Scientist: The target is dihydrofolate reductase from bacteria.
Target sequence: MKVSVYIATSLDGFIARNNGALDWLPGIESADAPEGEDYGYHEFMDSIDILVMGRKTFETVLSFEGDWPYGDKRMIILSSQTVSIPSKVSDTVESSSCTPAELIEKLSEEGFQHVYVDGGKTIQGFLKAGLIDELIITRIPVLIGSGIPLFGEADTDIKLRHLQTHTFPNGLVQSRYQVI
Starting binder, a 94-residue minibinder: GATFLFWPIYINFNQIMFLYKLLKKLLEDDDIDDDEKEERADELREKLRRAMKSFIDLFKKNNLKLPALDNFDEDDIDDFDFDKFDKEFRKIFQ

This is the structural model for those sequences.
Amino acid sequence: MKVSVYIATSLDGFIARNNGALDWLPGIESADAPEGEDYGYHEFMDSIDILVMGRKTFETVLSFEGDWPYGDKRMIILSSQTVSIPSKVSDTVESSSCTPAELIEKLSEEGFQHVYVDGGKTIQGFLKAGLIDELIITRIPVLIGSGIPLFGEADTDIKLRHLQTHTFPNGLVQSRYQVI
Amino acid sequence: GATFLFWPIYINFNQIMFLYKLLKKLLEDDDIDDDEKEERADELREKLRRAMKSFIDLFKKNNLKLPALDNFDEDDIDDFDFDKFDKEFRKIFQ
């Protein structure tokens, strides 16, 4: 089973402003950049079996107009608090109050092959527990100076093996790493 | 917090708003020759049209909806309400 992170950061390592704003994600700096470029998002979503996120992230996605953006993909909401799950998504979404390690053990026993972990604090918790196998990081060519960091405290250095890097005409650089 | 899986959609949105702002500045610039202004504006309109079509397809592919997009007419890009589009999109990512 593989546990992956797929996320964009500023060059100085932030995933959002302190207030959660994403205004720093650049528009096209070149008018010739491909329209509708998704930076491998659709291919990544096709590769995952289940999503794991926190309660606040889940509530944000529920607020979107339209159909459920994750379709029939399975989702676990990690929260120590009660999570209200609307009937429209209850076939695929469940909550759990277990630890990240307990969740990963359970998902492995259930035969899941590829887990996506989303949300800054959730990602940091999984990293600290040594539960992340793969990092797909897209660097945005901007320094924002402060914000919500992707990486938090670690007890020891976490070694990475570089797998692949792609560059895009708008200056974005996407790198894939395996966690050793 | 917002889901960070949707960051590619946000970048495509910012591309549209950047092109719109460039077109708006160009049309308001009285110091540019009228023939040059028209040629450059038509180039920006074409890029903006293509970016909007691609964004709408990407948005539908992710099962997302914005009421502002229901009124998009690729043959009449000048009548599209980019300010309403901007406001509605930002409500999604509060």
């Amino acid at each position: 089973m593989k546990v992956s992170v797929y996320i964009a950061t500023s060059l100085d390592g932030f995933i959002a402003r302190n207030n959660g704003a994403l205004d720093w994600l650049p528009g096209i700096e070149s008018a010739d950049a491909p329209e509708g470029e998704d930076y491998g998002y659709h291919e990544f979503m096709d590769s995952i079996d289940i999503l794991v996120m926190g309660r606040k992230t889940f509530e944000t996605v529920l607020s979107f107009e339209g159909d459920w953006p994750y379709g029939d993909k399975r989702m676990i909401i990690l929260s120590s608090q009660t999570v209200s799950i609307p009937s429209k998504v209850s076939d695929t979404v469940e909550s759990s109050s277990c630890t990240p390690a307990e969740l990963i053990e359970k998902l492995s026993e259930e035969g899941f092959q590829h887990v996506y972990v989303d949300g800054g604090k959730t990602i940091q918790g999984f990293l600290k527990a040594g539960l992340i196998d793969e990092l797909i990081i897209t660097r945005i060519p901007v320094l924002i100076g402060s914000g919500i960091p992707l990486f938090g405290e670690a007890d020891t250095d976490i070694k990475l093996r570089h797998l692949q890097t792609h560059t895009f005409p708008n200056g974005l650089v996407q790198s894939r790493y395996q966690v050793i | 917090g917002a889901t960070f899986l949707f960051w590619p959609i946000y970048i495509n949105f910012n591309q549209i708003m950047f092109l719109y702002k460039l077109l708006k500045k160009l049309l308001e610039d009285d110091d540019i020759d009228d023939d040059e202004k028209e040629e450059r504006a038509d180039e920006l309109r074409e890029k903006l049209r293509r970016a909007m079509k691609s964004f709408i397809d990407l948005f539908k592919k992710n099962n997302l909806k914005l009421p502002a997009l229901d009124n998009f007419d690729e043959d009449d890009i000048d009548d599209f309400d980019f300010d309403k589009f901007d406001k509605e999109f930002r409500k999604i990512f509060q």

Colleague: Everything discussed here, structures and binding outcomes alike, is computed from models of the two proteins together; none of it is measured.

Scientist: The first design makes two replacements in the starting binder: Phe18→Met on the first helix and Leu64→Arg in the loop after the second helix. How does it fare?

Colleague: Predicted binding is weaker, so the starting binder stays the best design so far. There, the binder's Phe18 lies against the target's Ile28, and its Leu64 against the target's Phe64. The model of the new design is too uncertain to show what Met18 or Arg64 does. Putting a charged arginine against a greasy phenylalanine is a plausible cost, but the two replacements come together and can't be separated.

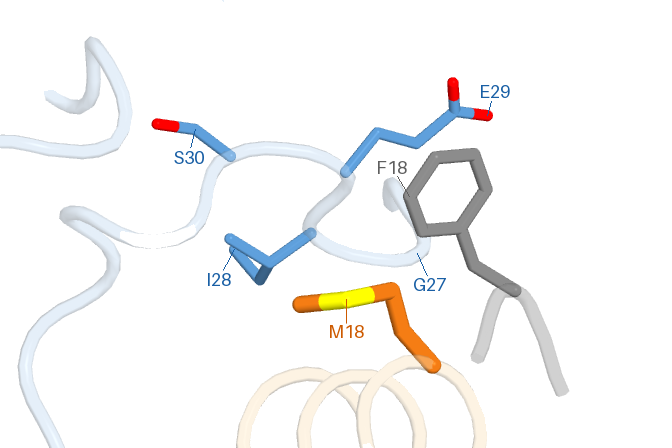
Phe18→Met, with the old side chain in gray, the new one in orange and the target's Gly27, Ile28, Glu29 and Ser30 in blue. In every panel, a dashed line is a polar contact in that particular model; the description keeps to bonds found in a majority of the models.

Scientist: Next, the starting binder takes a single replacement at the same helix position, Phe18→Ala. What happens?

Colleague: It is predicted to be tolerated, with binding about the same, and it isn't carried forward. Ala18 still touches the target's Ile28, though it is far smaller than phenylalanine. Nearby, the binder's Ile11 and Asn14 both pick up contacts with the target's Pro26. Those gains may offset the lost bulk.

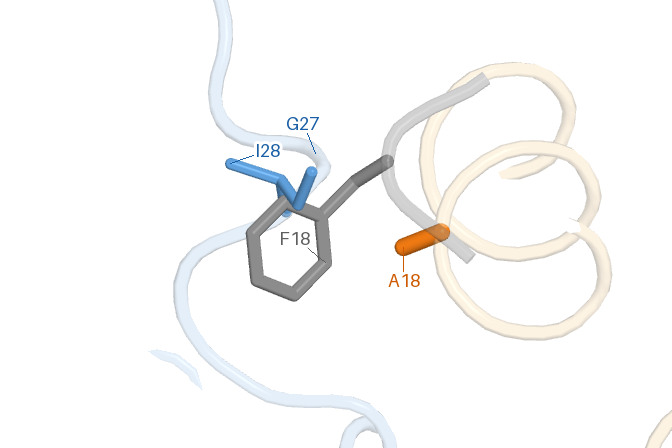
Phe18→Ala beside the target's Gly27 and Ile28.

Scientist: Near the start of the first helix, another design combines Leu5→Ile and Phe6→Tyr. Does that change anything?

Colleague: Hardly: the modelled interaction is about as strong as before, and the best design so far is unchanged. Leu5 sits among the target's Tyr41, Met45, Tyr70 and Tyr116; Ile5 keeps the two tyrosines at 41 and 70 and adds Pro69. Tyr6 stays on the target's Phe64 and Pro69 but loses Tyr70. Both replacements are conservative, one greasy side chain for another and one aromatic ring for another, which probably explains the small effect.

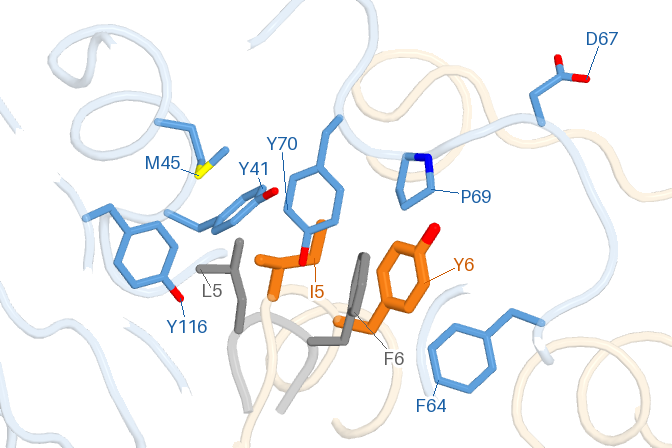
Leu5→Ile and Phe6→Tyr, with the target's Tyr41, Met45, Phe64, Asp67, Pro69, Tyr70 and Tyr116.

Scientist: On the second helix, Arg50 pairs with the target's Glu35, positive charge to negative. What does Arg50→Asn do?

Colleague: It makes no clear difference to predicted binding, and Arg50 stays. Asn50 loses the salt bridge and has no steady contact with the target. One helix turn along, however, the binder's Ser54 gains a side-chain hydrogen bond to the backbone of the target's Gly36. That may compensate in part; either way, the salt bridge looks dispensable in these models.

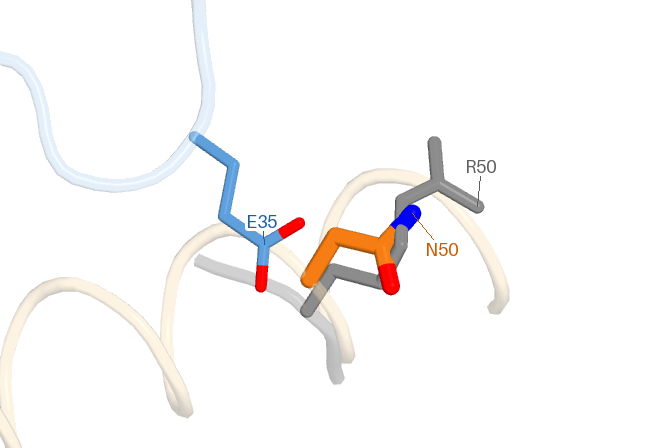
Arg50→Asn facing the target's Glu35.

Scientist: Back on the first helix, a design pairs Pro8→Val with Asn14→Ala. What is the result?

Colleague: Predicted binding is stronger, and both replacements are carried forward. Pro8 touches the target's Asp38, Tyr39 and Tyr41, while Val8 keeps only Asp38. Asn14 gives up a side-chain hydrogen bond to the backbone of the target's Leu25, and Ala14 makes only light contact there. In return, the binder's Phe4 reaches the target's Tyr6 and Tyr39, and Thr3 rests on Asp118. Better seating of the helix's start may be the benefit, but the models don't show which replacement matters.

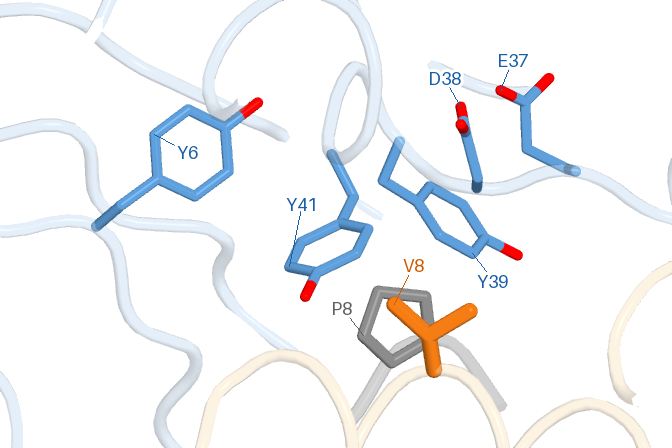
Pro8→Val near the target's Tyr6, Glu37, Asp38, Tyr39 and Tyr41.

Scientist: With Val8 and Ala14 in place, the second helix takes Leu58→Asn and Asn62→Met together. How does this one come out?

Colleague: The modelled interaction gets weaker, so neither is kept. The contacts don't explain why. Asn58 gains a side-chain hydrogen bond to the backbone of the target's Glu37 and rests on His42, and Met62 settles on Tyr41. Elsewhere, the binder's Phe4 loses Tyr39 and its Leu64 loses Pro69, which may be part of the cost.

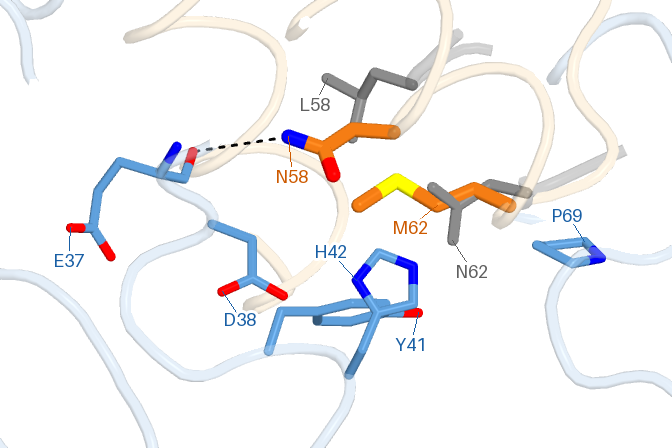
Leu58→Asn and Asn62→Met, with the target's Glu37, Asp38, Tyr41, His42 and Pro69.

Scientist: Leu19, on the first helix, has no steady contact with the target. What about Leu19→Ile?

Colleague: Predicted binding holds level, and the best design so far stands. Ile19 makes no steady contact either. Swapping one greasy side chain for another of the same size, away from the target, gives little reason for a change.

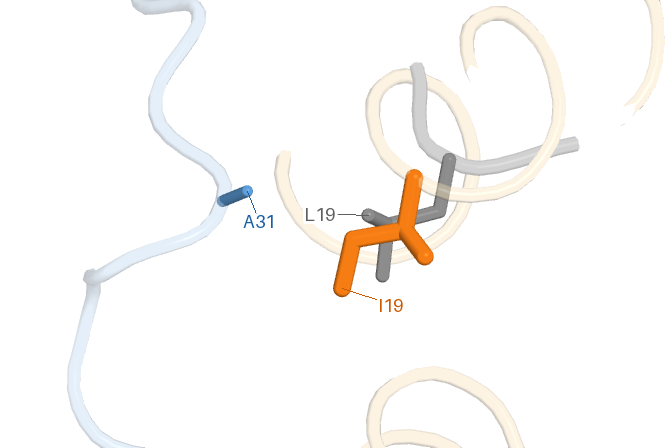
Leu19→Ile, with the target's Ala31.

Scientist: Position 18 comes up again, this time as Phe18→Tyr. In the current best design, Phe18 touches the target's Glu29. Does tyrosine alter the prediction?

Colleague: Not noticeably; it is tolerated but not adopted. Tyr18 keeps Glu29 and adds the target's Ser30 and Ala31. Meanwhile the binder's Trp7 shifts, trading Tyr39, Thr138 and Leu172 for Leu22 and Trp24. Gains and losses may simply balance.

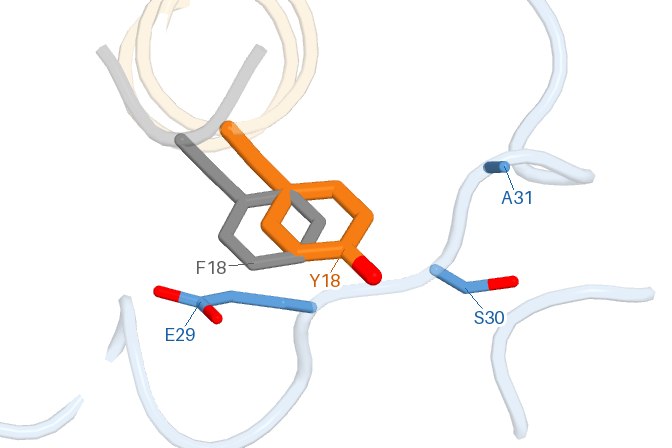
Phe18→Tyr beside the target's Glu29, Ser30 and Ala31.

Scientist: Trp7 itself sits in a pocket lined by the target's Ala8, Leu25, Tyr39, Thr138, Ile140 and Leu172. What does Trp7→Phe do?

Colleague: It is predicted to boost binding, and Phe7 joins the best design so far. The smaller ring keeps all six of those contacts, and the binder's Phe18 gains Gly27 and Ile28. Perhaps phenylalanine fills the pocket with less crowding while staying aromatic.

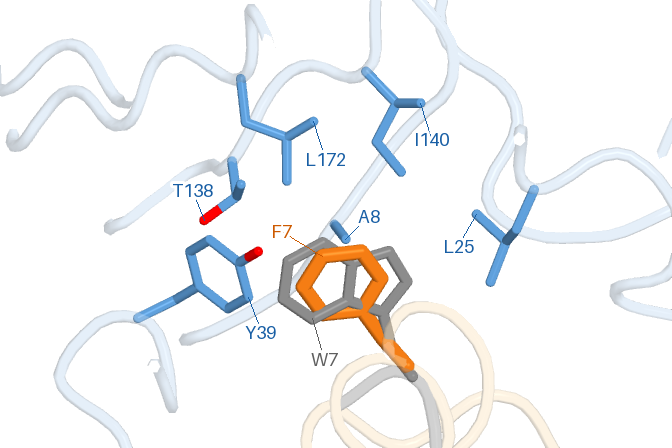
Trp7→Phe among the target's Ala8, Leu25, Tyr39, Thr138, Ile140 and Leu172.

Scientist: Then does going smaller still, Phe7→Val, alter the prediction?

Colleague: Binding is predicted to be about the same, so Phe7 remains. Val7 touches only Ala8 and Leu25 of the six, and Phe18 loses Gly27 and Ile28. Against that, the binder's Asn12 gains a side-chain hydrogen bond to the backbone of the target's Gly36, and Tyr10 and Ala14 reach Pro26. These gains may make up for the emptier pocket.

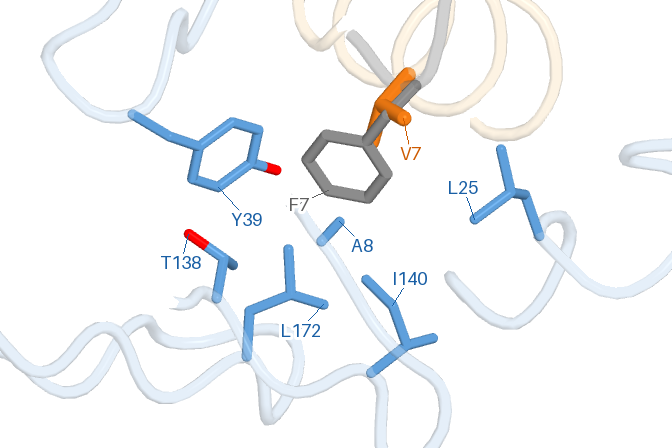
Phe7→Val in the pocket formed by the target's Ala8, Leu25, Tyr39, Thr138, Ile140 and Leu172.

Scientist: Ser54, on the second helix, lies at the margin of the target's Glu35 and Gly36. What follows from Ser54→Gly?

Colleague: The replacement is predicted to be advantageous, and Gly54 is carried forward. Contact at this position is slight both before and after, so it doesn't account for the gain. The visible change is on the first helix, where Asn12 now hydrogen-bonds through its side chain to the backbone of Gly36 and Ala14 touches Leu25. Removing a small side chain may let the helices settle closer, but that is tentative.

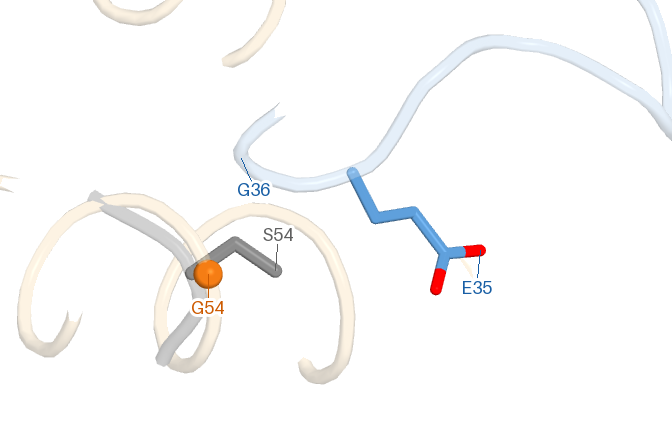
Ser54→Gly near the target's Glu35 and Gly36.

Scientist: Gln15, on the first helix, makes a side-chain hydrogen bond to the backbone of the target's Ile28. How does Gln15→Met compare?

Colleague: It is predicted to diminish binding, so Gln15 stays. Met15 moves onto the target's Ala33 and the hydrogen bond disappears. Methionine's greasy side chain can't replace that polar contact, which is the likeliest reason. The binder's Ala14 also loses Leu25, and its Leu22 loses Glu29.

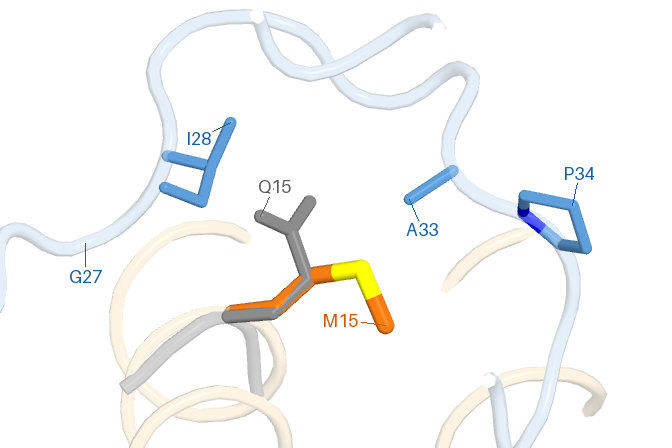
Gln15→Met, with the target's Gly27, Ile28, Ala33 and Pro34.

Scientist: What about Phe80→Tyr, in a loop with no steady contact with the target?

Colleague: Predicted binding doesn't move, and Phe80 is retained. Tyr80 doesn't meet the target either, and the two side chains are closely alike, so a flat result is unsurprising.

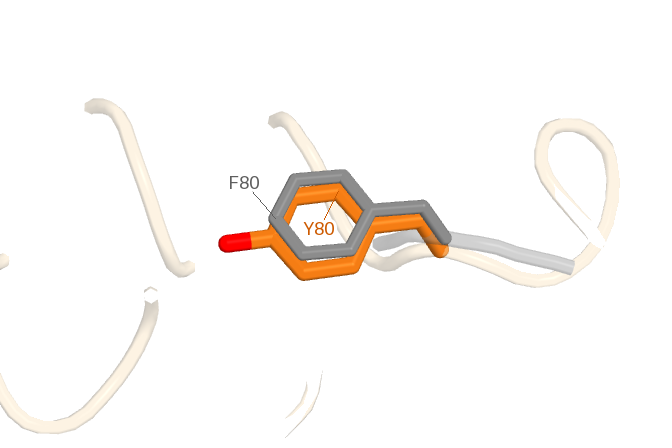
Phe80→Tyr, with no target residue close enough to be drawn.

Scientist: Another design brings back Phe18→Tyr, now with Arg90→Phe on the fourth helix. Where does that land?

Colleague: Predicted binding is weaker, and neither replacement is kept. Tyr18 holds on to Glu29 but loses Gly27 and Ile28, while position 90 has no steady contact before or after. The backbone hydrogen bond from the binder's Phe4 to the target's Asp118 also vanishes. Tyr18 alone is tolerated in an earlier background, so Phe90 may contribute, but the models can't settle it.

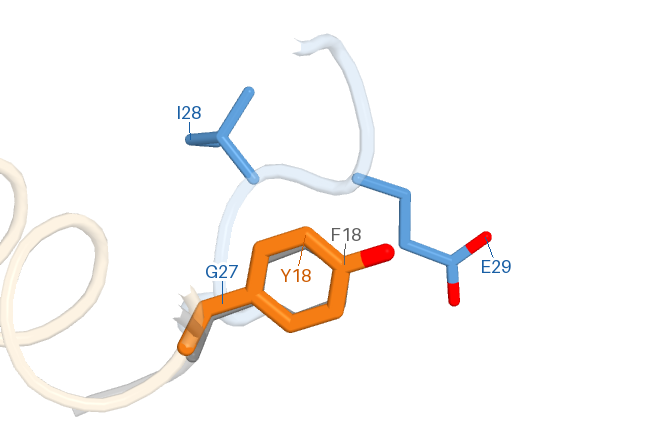
Phe18→Tyr beside the target's Gly27, Ile28 and Glu29.

Scientist: Position 7 again: does Phe7→Leu suit the pocket?

Colleague: Less well, by prediction: binding weakens and Phe7 stays. Leu7 keeps Ala8, Leu25 and Ile140 but loses Tyr39, Thr138 and Leu172, and Phe4's backbone hydrogen bond to Asp118 goes too. A branched, non-aromatic side chain seems to cover the pocket less fully. Yet Val7 touches even less of it and is tolerated, so pocket contacts alone don't rank the two.

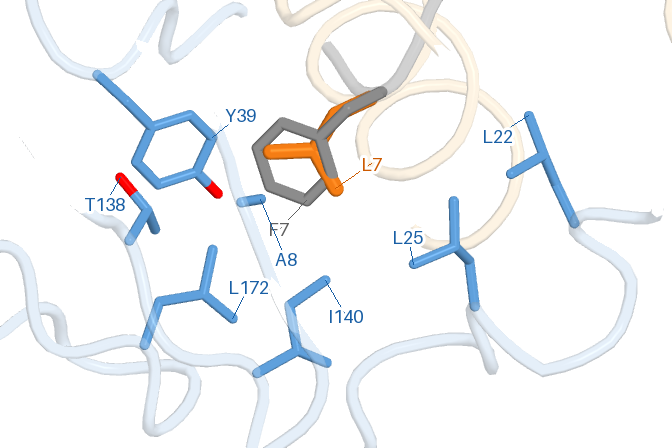
Phe7→Leu, with the target's Ala8, Leu22, Leu25, Tyr39, Thr138, Ile140 and Leu172.

Scientist: And Val8→Arg, where valine rests on the target's Asp38?

Colleague: This is predicted to be severely damaging, and Val8 stays. Arg8 leaves Asp38 for Tyr41, the binder's Leu5 loses Tyr41, and Ile11 loses Leu25. An arginine might be expected to welcome a nearby aspartate, but no such pairing appears. Its bulk and charge probably disturb the greasy contacts around it.

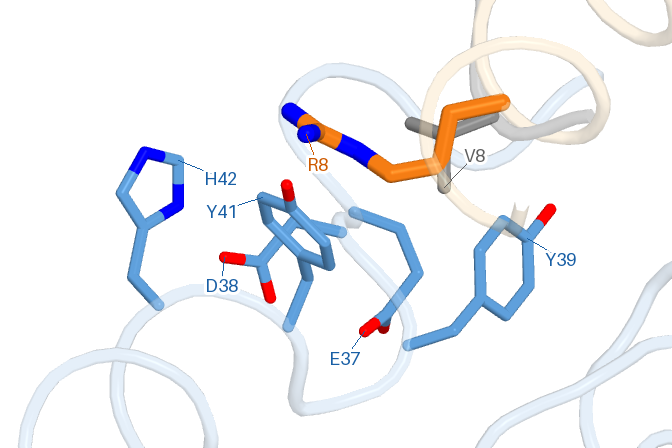
Val8→Arg near the target's Glu37, Asp38, Tyr39, Tyr41 and His42.

Scientist: Which design finishes best?

Colleague: The one carrying Trp7→Phe, Pro8→Val, Asn14→Ala and Ser54→Gly. Its predicted binding is far stronger than the starting binder's.
Final binder: GATFLFFVIYINFAQIMFLYKLLKKLLEDDDIDDDEKEERADELREKLRRAMKGFIDLFKKNNLKLPALDNFDEDDIDDFDFDKFDKEFRKIFQ

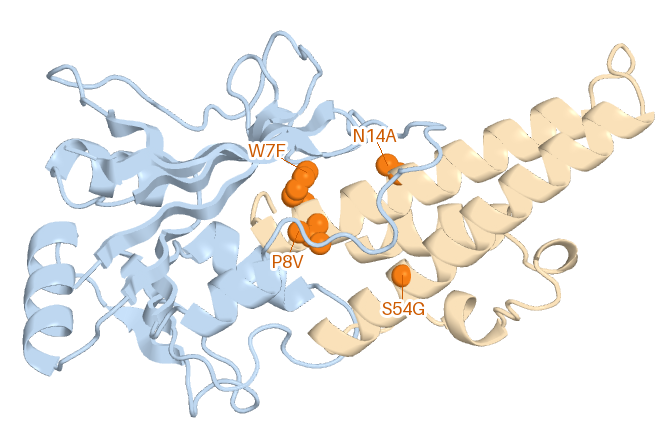
The whole final complex, target in pale blue and binder in pale orange, with the side chains that differ from the start as orange spheres.

Scientist: So what does this target want from a binder?

Colleague: Mainly, the predictions favor a well-seated first helix. Position 7 fills a greasy pocket, and phenylalanine is preferred over tryptophan and leucine; valine is merely tolerated. Position 8 favors a small, greasy valine, though its gain arrives together with Ala14, and arginine there is the clearest thing to avoid. Position 15 needs a polar side chain that can reach the backbone of Ile28, as glutamine does and methionine can't.

Position 18 is more forgiving: alanine and tyrosine are each tolerated alone, and the weaker designs there carry a second replacement. Positions 5 and 6 accept similar greasy or aromatic side chains. On the second helix, glycine is favored at 54, for reasons the contacts leave open, and Arg50's salt bridge with Glu35 seems optional. Asn12, which hydrogen-bonds to the backbone of Gly36 and Glu37 in the final model, looks worth keeping, but no replacement tests it.